Fitting a nanobody to an ACT domain

A protein surface that mixes charged and oily groups poses an awkward chemical problem. Its hydrocarbon is easy to bury, but its charges and backbone polar groups give up water reluctantly unless a partner replaces the lost hydrogen bonds. The site on this target, an ACT domain-containing protein from Abyssisolibacter fermentans, was such a mixture, with isoleucines set among acidic and basic residues along a helix, a loop and a strand.

Target sequence: MQKTIKAQLKNGLDSLVRVTNILRKKEFNIKDISMTSTSNRCCSDLIITIYENEGLGVKQVINQMEKIIDIYEIREVN

Starting nanobody: QVQLVETGGGLVQPGGSLRLSCTASGFDFSEKRMTWYRQAPGKQRELVAVILDDGTSTNYTDSVRGRFTISRDNTKNMVYLQMNSLKPEDTAVYYCNVVYNYSWGQGTQVTVSS

Modelled complex:
């Protein structure tokens, strides 16, 4: 089953590196990751789609992303 | 059920100070980040400040950096916003929040006017 998460990144590339490192270490099954810069230099749109397994789901991804200060408005979307 | 109750708003003159409080219940407060948002009339709700569960990692929107301080007390399930050097553009309803798409409280009105 696929689940999608959206968030806002401050310091785009640095924040993306931190997110992808956590996803790699925790062995989440990633379908897509996109970061799109906005005309607002401080923020980028992050979209992550995962294949959800028992024990490795959207809730766990959100909990990990919440530990990173420069990631904002973290939410599951349908 | 998650409940968030904001207090401490009021009317102040430019250059004044206010301290906002948020009482949180219905979730594991000590494990969650807490965020202050504000919404001025006719504008979208915007982030003001965030504090992680460790109580020390914080960040602020640029327009309030150096003037506002977010803090939390995990023993009382409370988050605070100390607002100094207030400006008319800080006028808004202020909300605390734990999950962006979850429920929102009523907020507390801050009005900065001469």
């Amino acid at each position: 089953m696929q689940k999608t998460i959206k968030a806002q990144l401050k310091n785009g590339l640095d924040s993306l590196v931190r997110v992808t490192n956590i996803l790699r270490k925790k062995e989440f099954n990633i379908k897509d990751i996109s970061m799109t810069s906005t005309s607002n230099r401080c923020c980028s749109d992050l979209i992550i789609t995962i294949y959800e397994n028992e024990g490795l789901g959207v809730k766990q991804v959100i909990n990990q992303m919440e530990k990173i200060i420069d990631i904002y408005e973290i939410r599951e979307v349908n | 059920q998650v409940q968030l109750v904001e207090t401490g708003g009021g009317l102040v003159q430019p250059g004044g100070s206010l301290r906002l409080s948020c009482t949180a219940s219905g979730f594991d407060f000590s494990e969650k980040r807490m965020t202050w948002y504000r919404q001025a009339p006719g504008k979208q709700r915007e982030l003001v400040a965030v504090i992680l569960d460790d109580g020390t990692s914080t960040n602020y929107t640029d327009s309030v950096r150096g003037r506002f301080t977010i803090s939390r007390d995990n023993t009382k399930n409370m988050v605070y916003l100390q607002m100094n050097s207030l400006k008319p553009e800080d006028t808004a309803v202020y909300y605390c929040n734990v999950v962006y798409n979850y429920s929102w409280g009523q907020g507390t009105q801050v009005t900065v006017s001469s």

All structures and binding changes here were computed, not measured, and reflect how a predictive model rated each interface. A script chose the swaps, making each mutant from the best design so far, called the parent. Target residues are always labelled as such; all others belong to the nanobody, numbered sequentially along its chain.

1. The first mutant was R33Y+S57R. In the CDR1 loop, R33 had hydrogen-bonded to the backbone of target E66, I68 and I71, while S57 in CDR2 had grazed target I69. The result was a far poorer predicted binder, with no reliable placement on the target. Tyrosine probably could not replace arginine's fan of hydrogen-bond donors, although the other swap may have contributed.

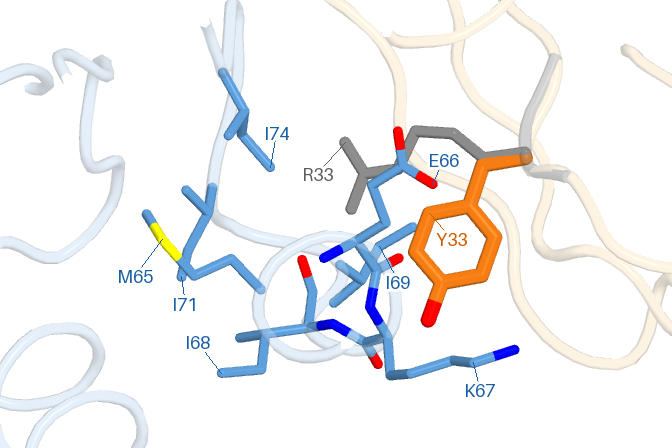
R33Y laid onto the parent's pose near target E66, I68 and I71, with the old side chain gray, the new one orange and target residues blue. These views use one predicted model apiece and draw its polar contacts as dashes; the text goes by what most predictions agree on, which may be fewer bonds.

2. R33Y+S57G+Y100T changed the same positions along with Y100, a CDR3 residue that had rested against target E73 and R75. These swaps were expected to reduce affinity sharply, and no convincing complex emerged. With either a large or a tiny residue at position 57 giving the same outcome, suspicion fell on the shared R33Y.

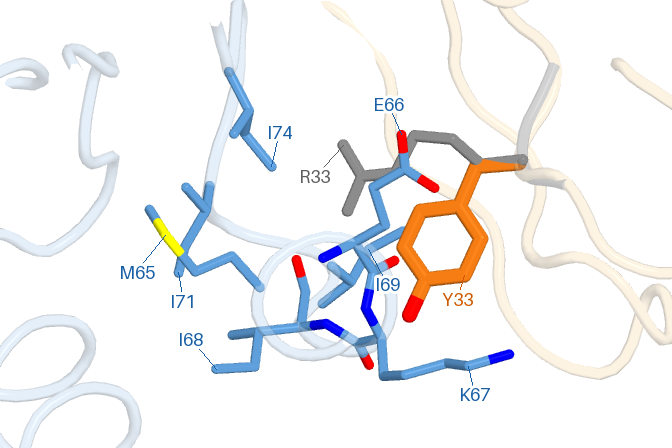
R33Y overlaid on the parent's pose, beside target M65 through I69 and I71.

3. In R33Y+V50I+Y100S, the swaps at R33 and Y100 were joined by one at V50, which had leaned on target Y72. Predicted binding was again much poorer, and the nanobody's position was uncertain. Valine to isoleucine is a modest change, so the lost arginine remained the likelier cause.

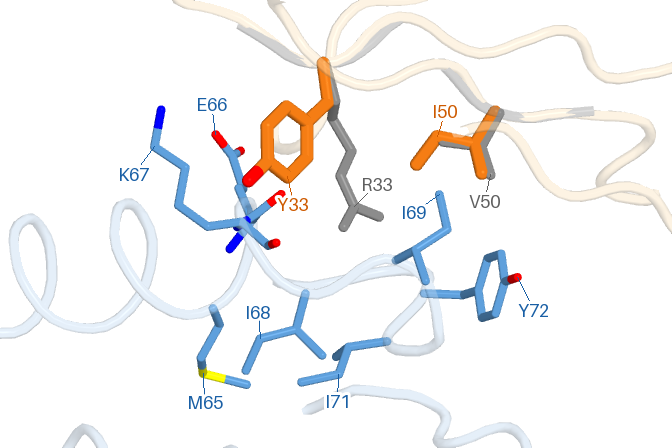
R33Y and V50I superimposed on the parent's pose, with target E66, I69, I71 and Y72.

4. R33I+D53W+T58Y replaced the backbone-binding arginine, an aspartate that had formed a salt bridge with target K67, and a threonine at the edge of target I69. A large loss of affinity was expected. No dependable pose was found, plausibly because isoleucine's side chain donates no hydrogen bonds and tryptophan offers no charge to pair with lysine.

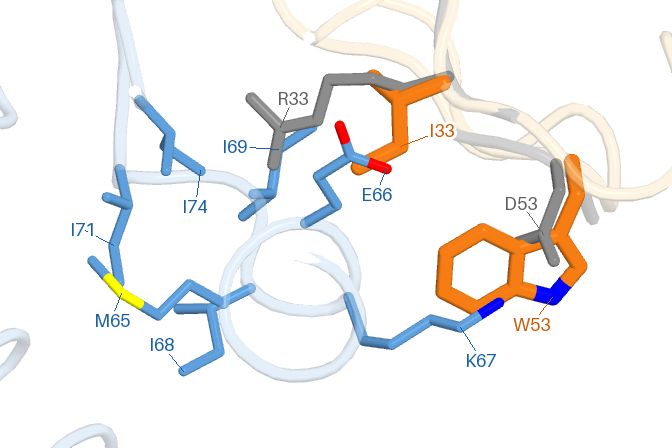
R33I and D53W laid onto the parent's pose, near target E66, K67, I68 and I71.

5. Next came E31S+L52N. E31 had only brushed target K67, whereas L52 had packed against target I69. The pair made a much poorer predicted binder that could not be docked with confidence. A polar amide is an unlikely substitute for leucine against an oily isoleucine, which may explain the loss.

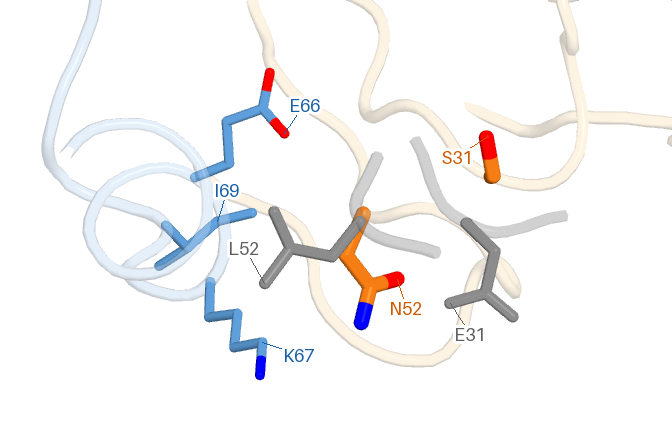
L52N and E31S beside target E66, K67 and I69.

6. L52V+S57K+N101V altered that same leucine and residues lightly touching target I69 (S57) and target R75 (N101). Modelled affinity fell steeply, leaving no trustworthy arrangement. Valine kept position 52 hydrophobic but may have been too short, though its effect could not be separated from the others.

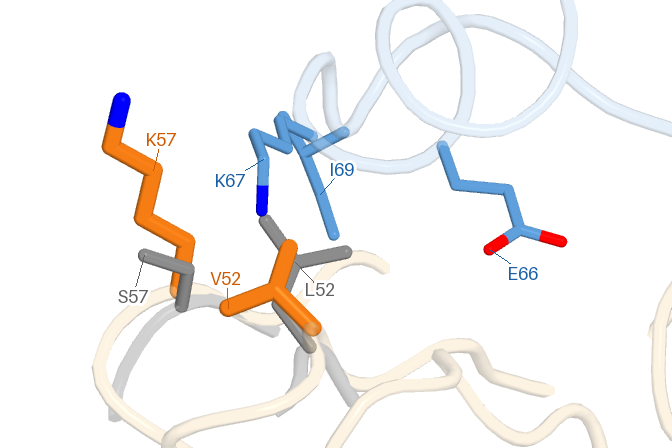
L52V and S57K with target E66, K67 and I69.

7. E31W+N59T+Y100E reached across all the binding loops. N59 had lain against target I69 and hydrogen-bonded to target D70 and Y72; E31 had skimmed target K67, and Y100 had covered target E73 and R75. This was a far poorer predicted binder, without a settled pose. Threonine may have missed asparagine's hydrogen bonds, and E100 may have been repelled by target E73.

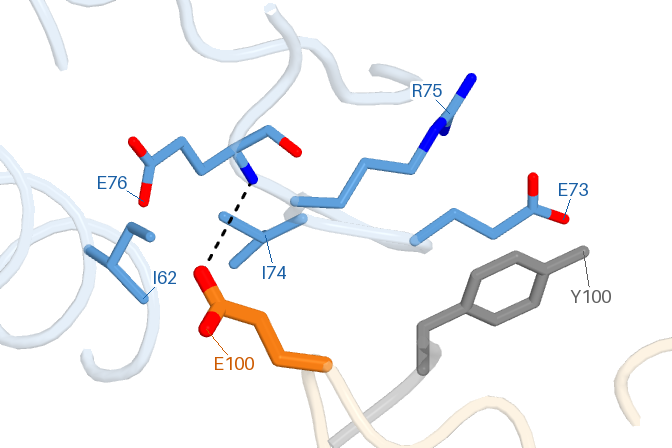
Y100E among target I62, E73, I74, R75 and E76.

8. K32H+T58I exchanged a lysine that had been salt-bridged to target E66 and a threonine that had scarcely met target I69. The swaps were expected to enhance affinity, and this mutant became the parent. H32 both hydrogen-bonded to target E66 and packed against it, while I58 stayed peripheral and V50 loosened from target Y72. The histidine ring may have fitted the glutamate more snugly than a flexible lysine, but neither swap was tested alone.

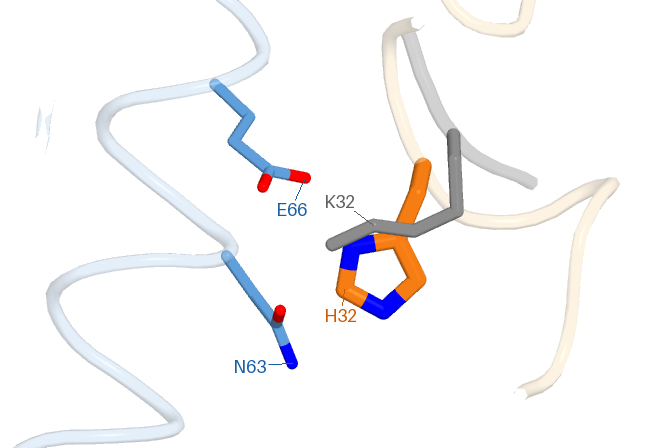
K32H next to target N63 and E66.

9. L52F+V99Y+Y100R was built on the new parent. There, L52 had packed against target K67 and I69, V99 had grazed target I62, E66 and I74, and Y100 had added a backbone hydrogen bond with target I74 to its earlier contacts. Predicted binding was far poorer. No credible complex formed, perhaps because the larger rings at positions 52 and 99 crowded the interface.

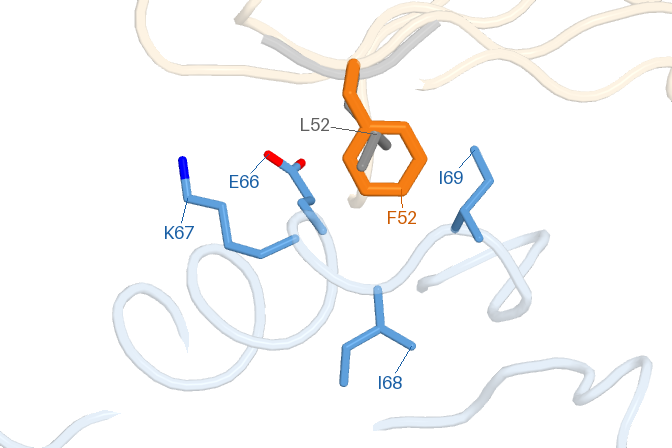
L52F overlaid on the parent's pose, beside target E66 through I69.

10. R33Q+I58V+N59S changed the arginine on the target backbone, the marginal I58, and N59, which had contacted target I69 and Y72. The combination was expected to reduce affinity greatly, and its pose was unresolved. Glutamine can donate hydrogen bonds, but it is shorter than arginine and uncharged, so polarity alone may not have sufficed.

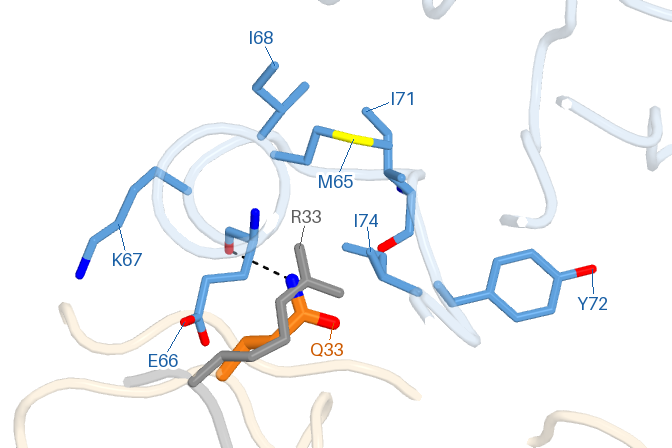
R33Q with target E66, I68, I71 and Y72.

11. Before H32Y+S57T+N101R, H32 had held target E66, S57 had brushed target I69, and N101 had rested on target R75 while hydrogen-bonding to the backbone of target E76. The mutant was a much poorer predicted binder and lacked a reliable placement. Larger residues at positions 32 and 101 could have upset closely spaced polar contacts.

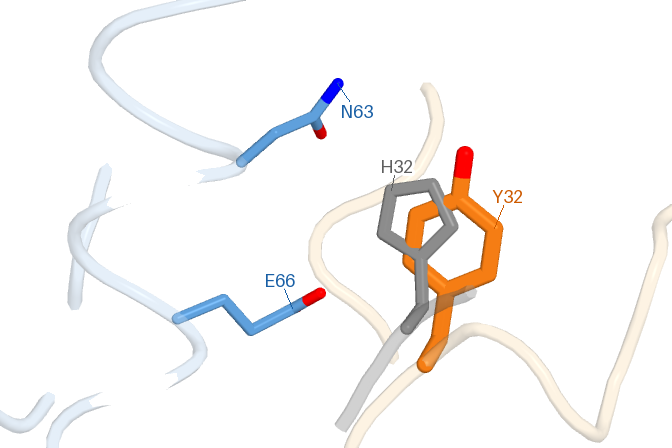
H32Y near target N63 and E66.

12. H32K+N101S restored the original lysine opposite target E66 and shortened the asparagine that had met target R75 and E76. Expected affinity dropped heavily. K32 regained its salt bridge, but S101 made no lasting contact. Since this loss exceeded the gain in mutant 8, giving up the asparagine probably added to any cost of removing histidine.

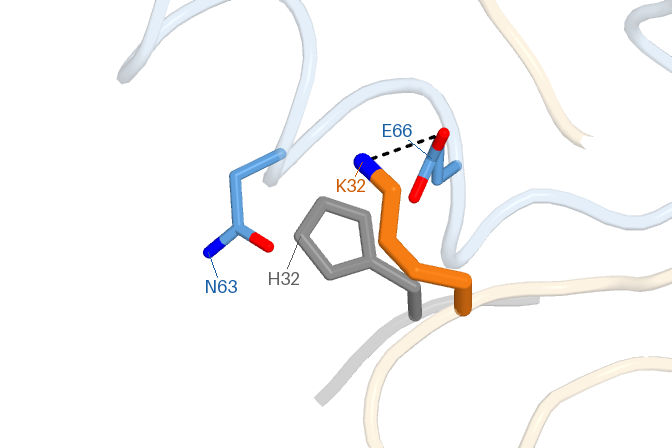
H32K alongside target N63 and E66.

13. N59R+N101H replaced one asparagine that had touched target I69 and Y72 and another that had touched target R75 and E76. It was a poorer predicted binder. R59 stayed against target I69 and formed a salt bridge with target D70, but the hydrogen bond to target Y72 disappeared and H101 found no steady partner. The new ion pair apparently did not repay those losses.

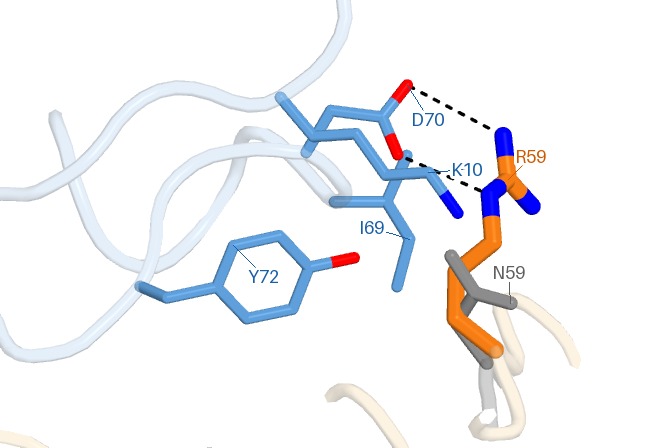
N59R among target K10, I69, D70 and Y72.

14. R33E+Y100F+N101F reversed the charge facing the target's loop backbone and changed CDR3 residues that had run along target E73 through E76. A severe reduction in affinity was predicted, with no firm pose. Glutamate would be expected to repel the backbone oxygens that arginine had bonded to, and F101 could not make a side-chain hydrogen bond.

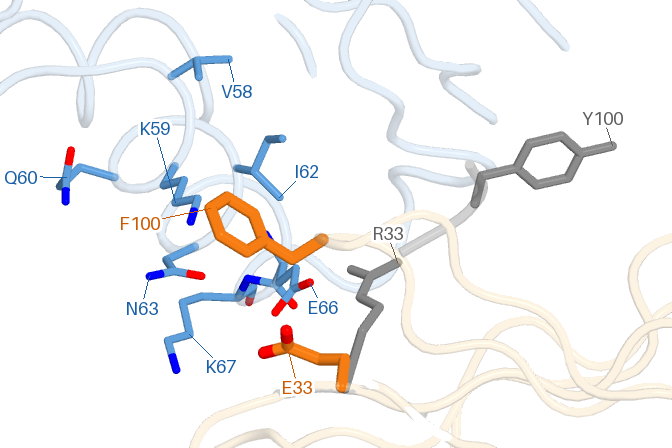
R33E and Y100F laid onto the parent's pose, with target I62, N63, E66 and K67.

15. In E31K+V50L+Y100A, E31 had been barely in reach of target E66 and K67, and V50 of target I69 and Y72, while Y100 had contacted target E73, I74 and R75. This mutant was a better predicted binder and took over as parent. L50 packed against target I69 and Y72, A100 met target I62, and K31 only grazed target E66. The unchanged Y102 gained contacts with target R75 and the backbone of target E76. Leucine's reach and a resettled CDR3 could each have helped.

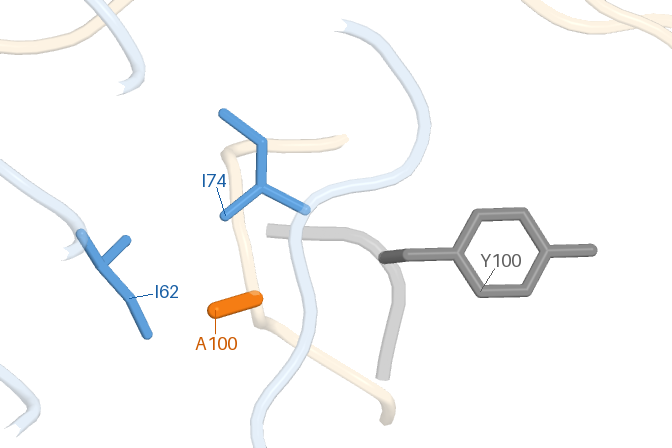
Y100A beside target I62 and I74, with the earlier nanobody laid onto the mutant's pose.

16. R33D+L52M+D53W changed the arginine bonded to the target backbone, the leucine against target K67 and I69, and the aspartate paired with target K67. Together they were expected to reduce affinity drastically. The complex could not be modelled with confidence, likely because neighbouring attachments were disturbed at once.

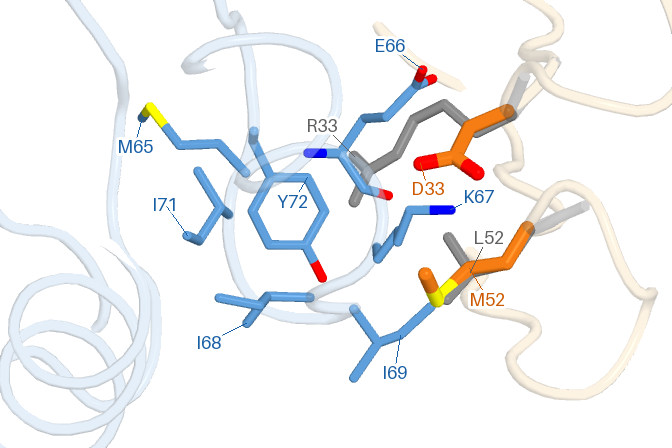
R33D and L52M superimposed on the parent's pose, near target E66 through I69 and I71.

17. L52I+D53Y+A100E revisited the residues that had held target K67 and I69, plus the alanine on target I62. The outcome was a far poorer predicted binder of uncertain orientation. Possible causes included the lost salt bridge, altered branching at position 52 and a charge placed beside a hydrophobic target residue.

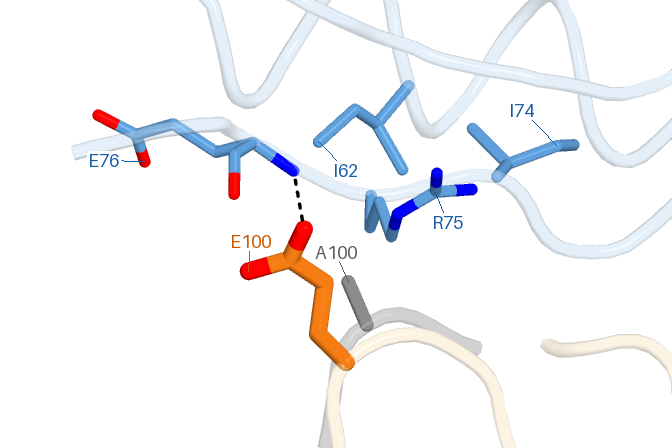
A100E with target I62, I74, R75 and E76.

18. L50R+I58R+Y102T replaced the leucine on target I69 and Y72, the isoleucine skirting target I69, and the tyrosine on target R75 and E76. Computed binding was much poorer, and no clear pose remained. Arginines around target I69 may have traded oily packing for charges that were costly to bury.

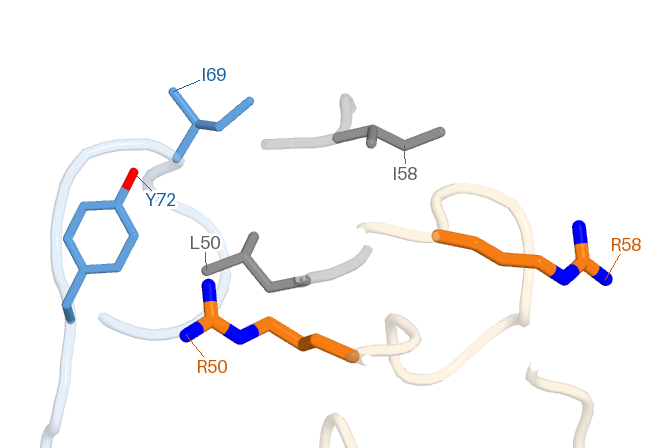
L50R and I58R near target I69 and Y72.

19. For D28E+N59D+Y102P, D28 had made no steady contact, N59 had engaged target I69 and Y72, and Y102 had met target R75 and E76. The swaps were expected to enhance affinity and were kept. D59 preserved the asparagine's packing and hydrogen bond while adding a salt bridge to target K10; neither E28 nor P102 held the target. Adding charge without changing shape at position 59 was the likeliest benefit, though it was not isolated.

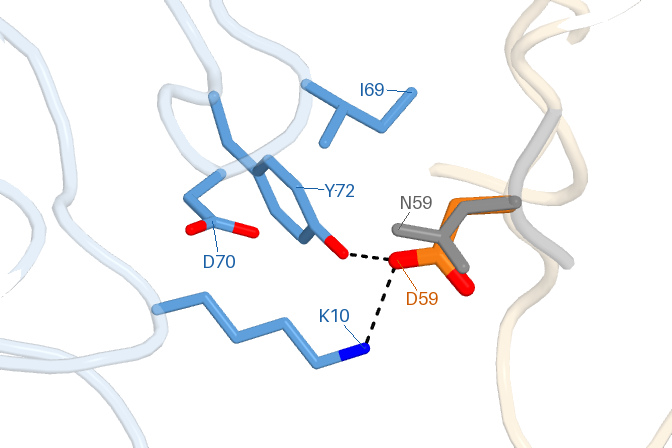
N59D among target K10, I69, D70 and Y72.

Mutant 19 was the best design overall, carrying D28E+E31K+K32H+V50L+T58I+N59D+Y100A+Y102P. It was a far better predicted binder than the starting nanobody, although confidence in its modelled interface was only moderate.

Final nanobody: QVQLVETGGGLVQPGGSLRLSCTASGFEFSKHRMTWYRQAPGKQRELVALILDDGTSIDYTDSVRGRFTISRDNTKNMVYLQMNSLKPEDTAVYYCNVVANPSWGQGTQVTVSS

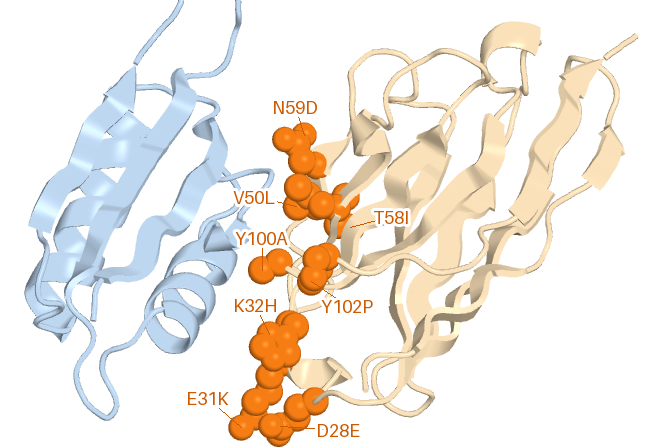
The whole final complex, with the target pale blue, the nanobody pale orange and side chains that differ from the start as orange spheres.

For this target, the predictions favored an interface built around R33, whose hydrogen-bond donors met the backbone of target E66, I68 and I71, with H32 also holding target E66. They favored leucines at positions 50 and 52 around target I69, flanked by aspartates at positions 53 and 59 to pair with target K67 and K10. In CDR3, the preferred design placed compact, nonpolar V99 and A100 against target I62, with a backbone hydrogen bond from A100 to target I74.

The predictions disfavored every mutant that replaced R33, L52 or D53, as well as those with arginine at position 50 or 59 or a charge at position 100. Those swaps always came with others, so each warning remains an inference. The broad pattern was to preserve the bonds to the target backbone, match oily patches with well-fitting hydrocarbon, and add charge where it left existing contacts intact.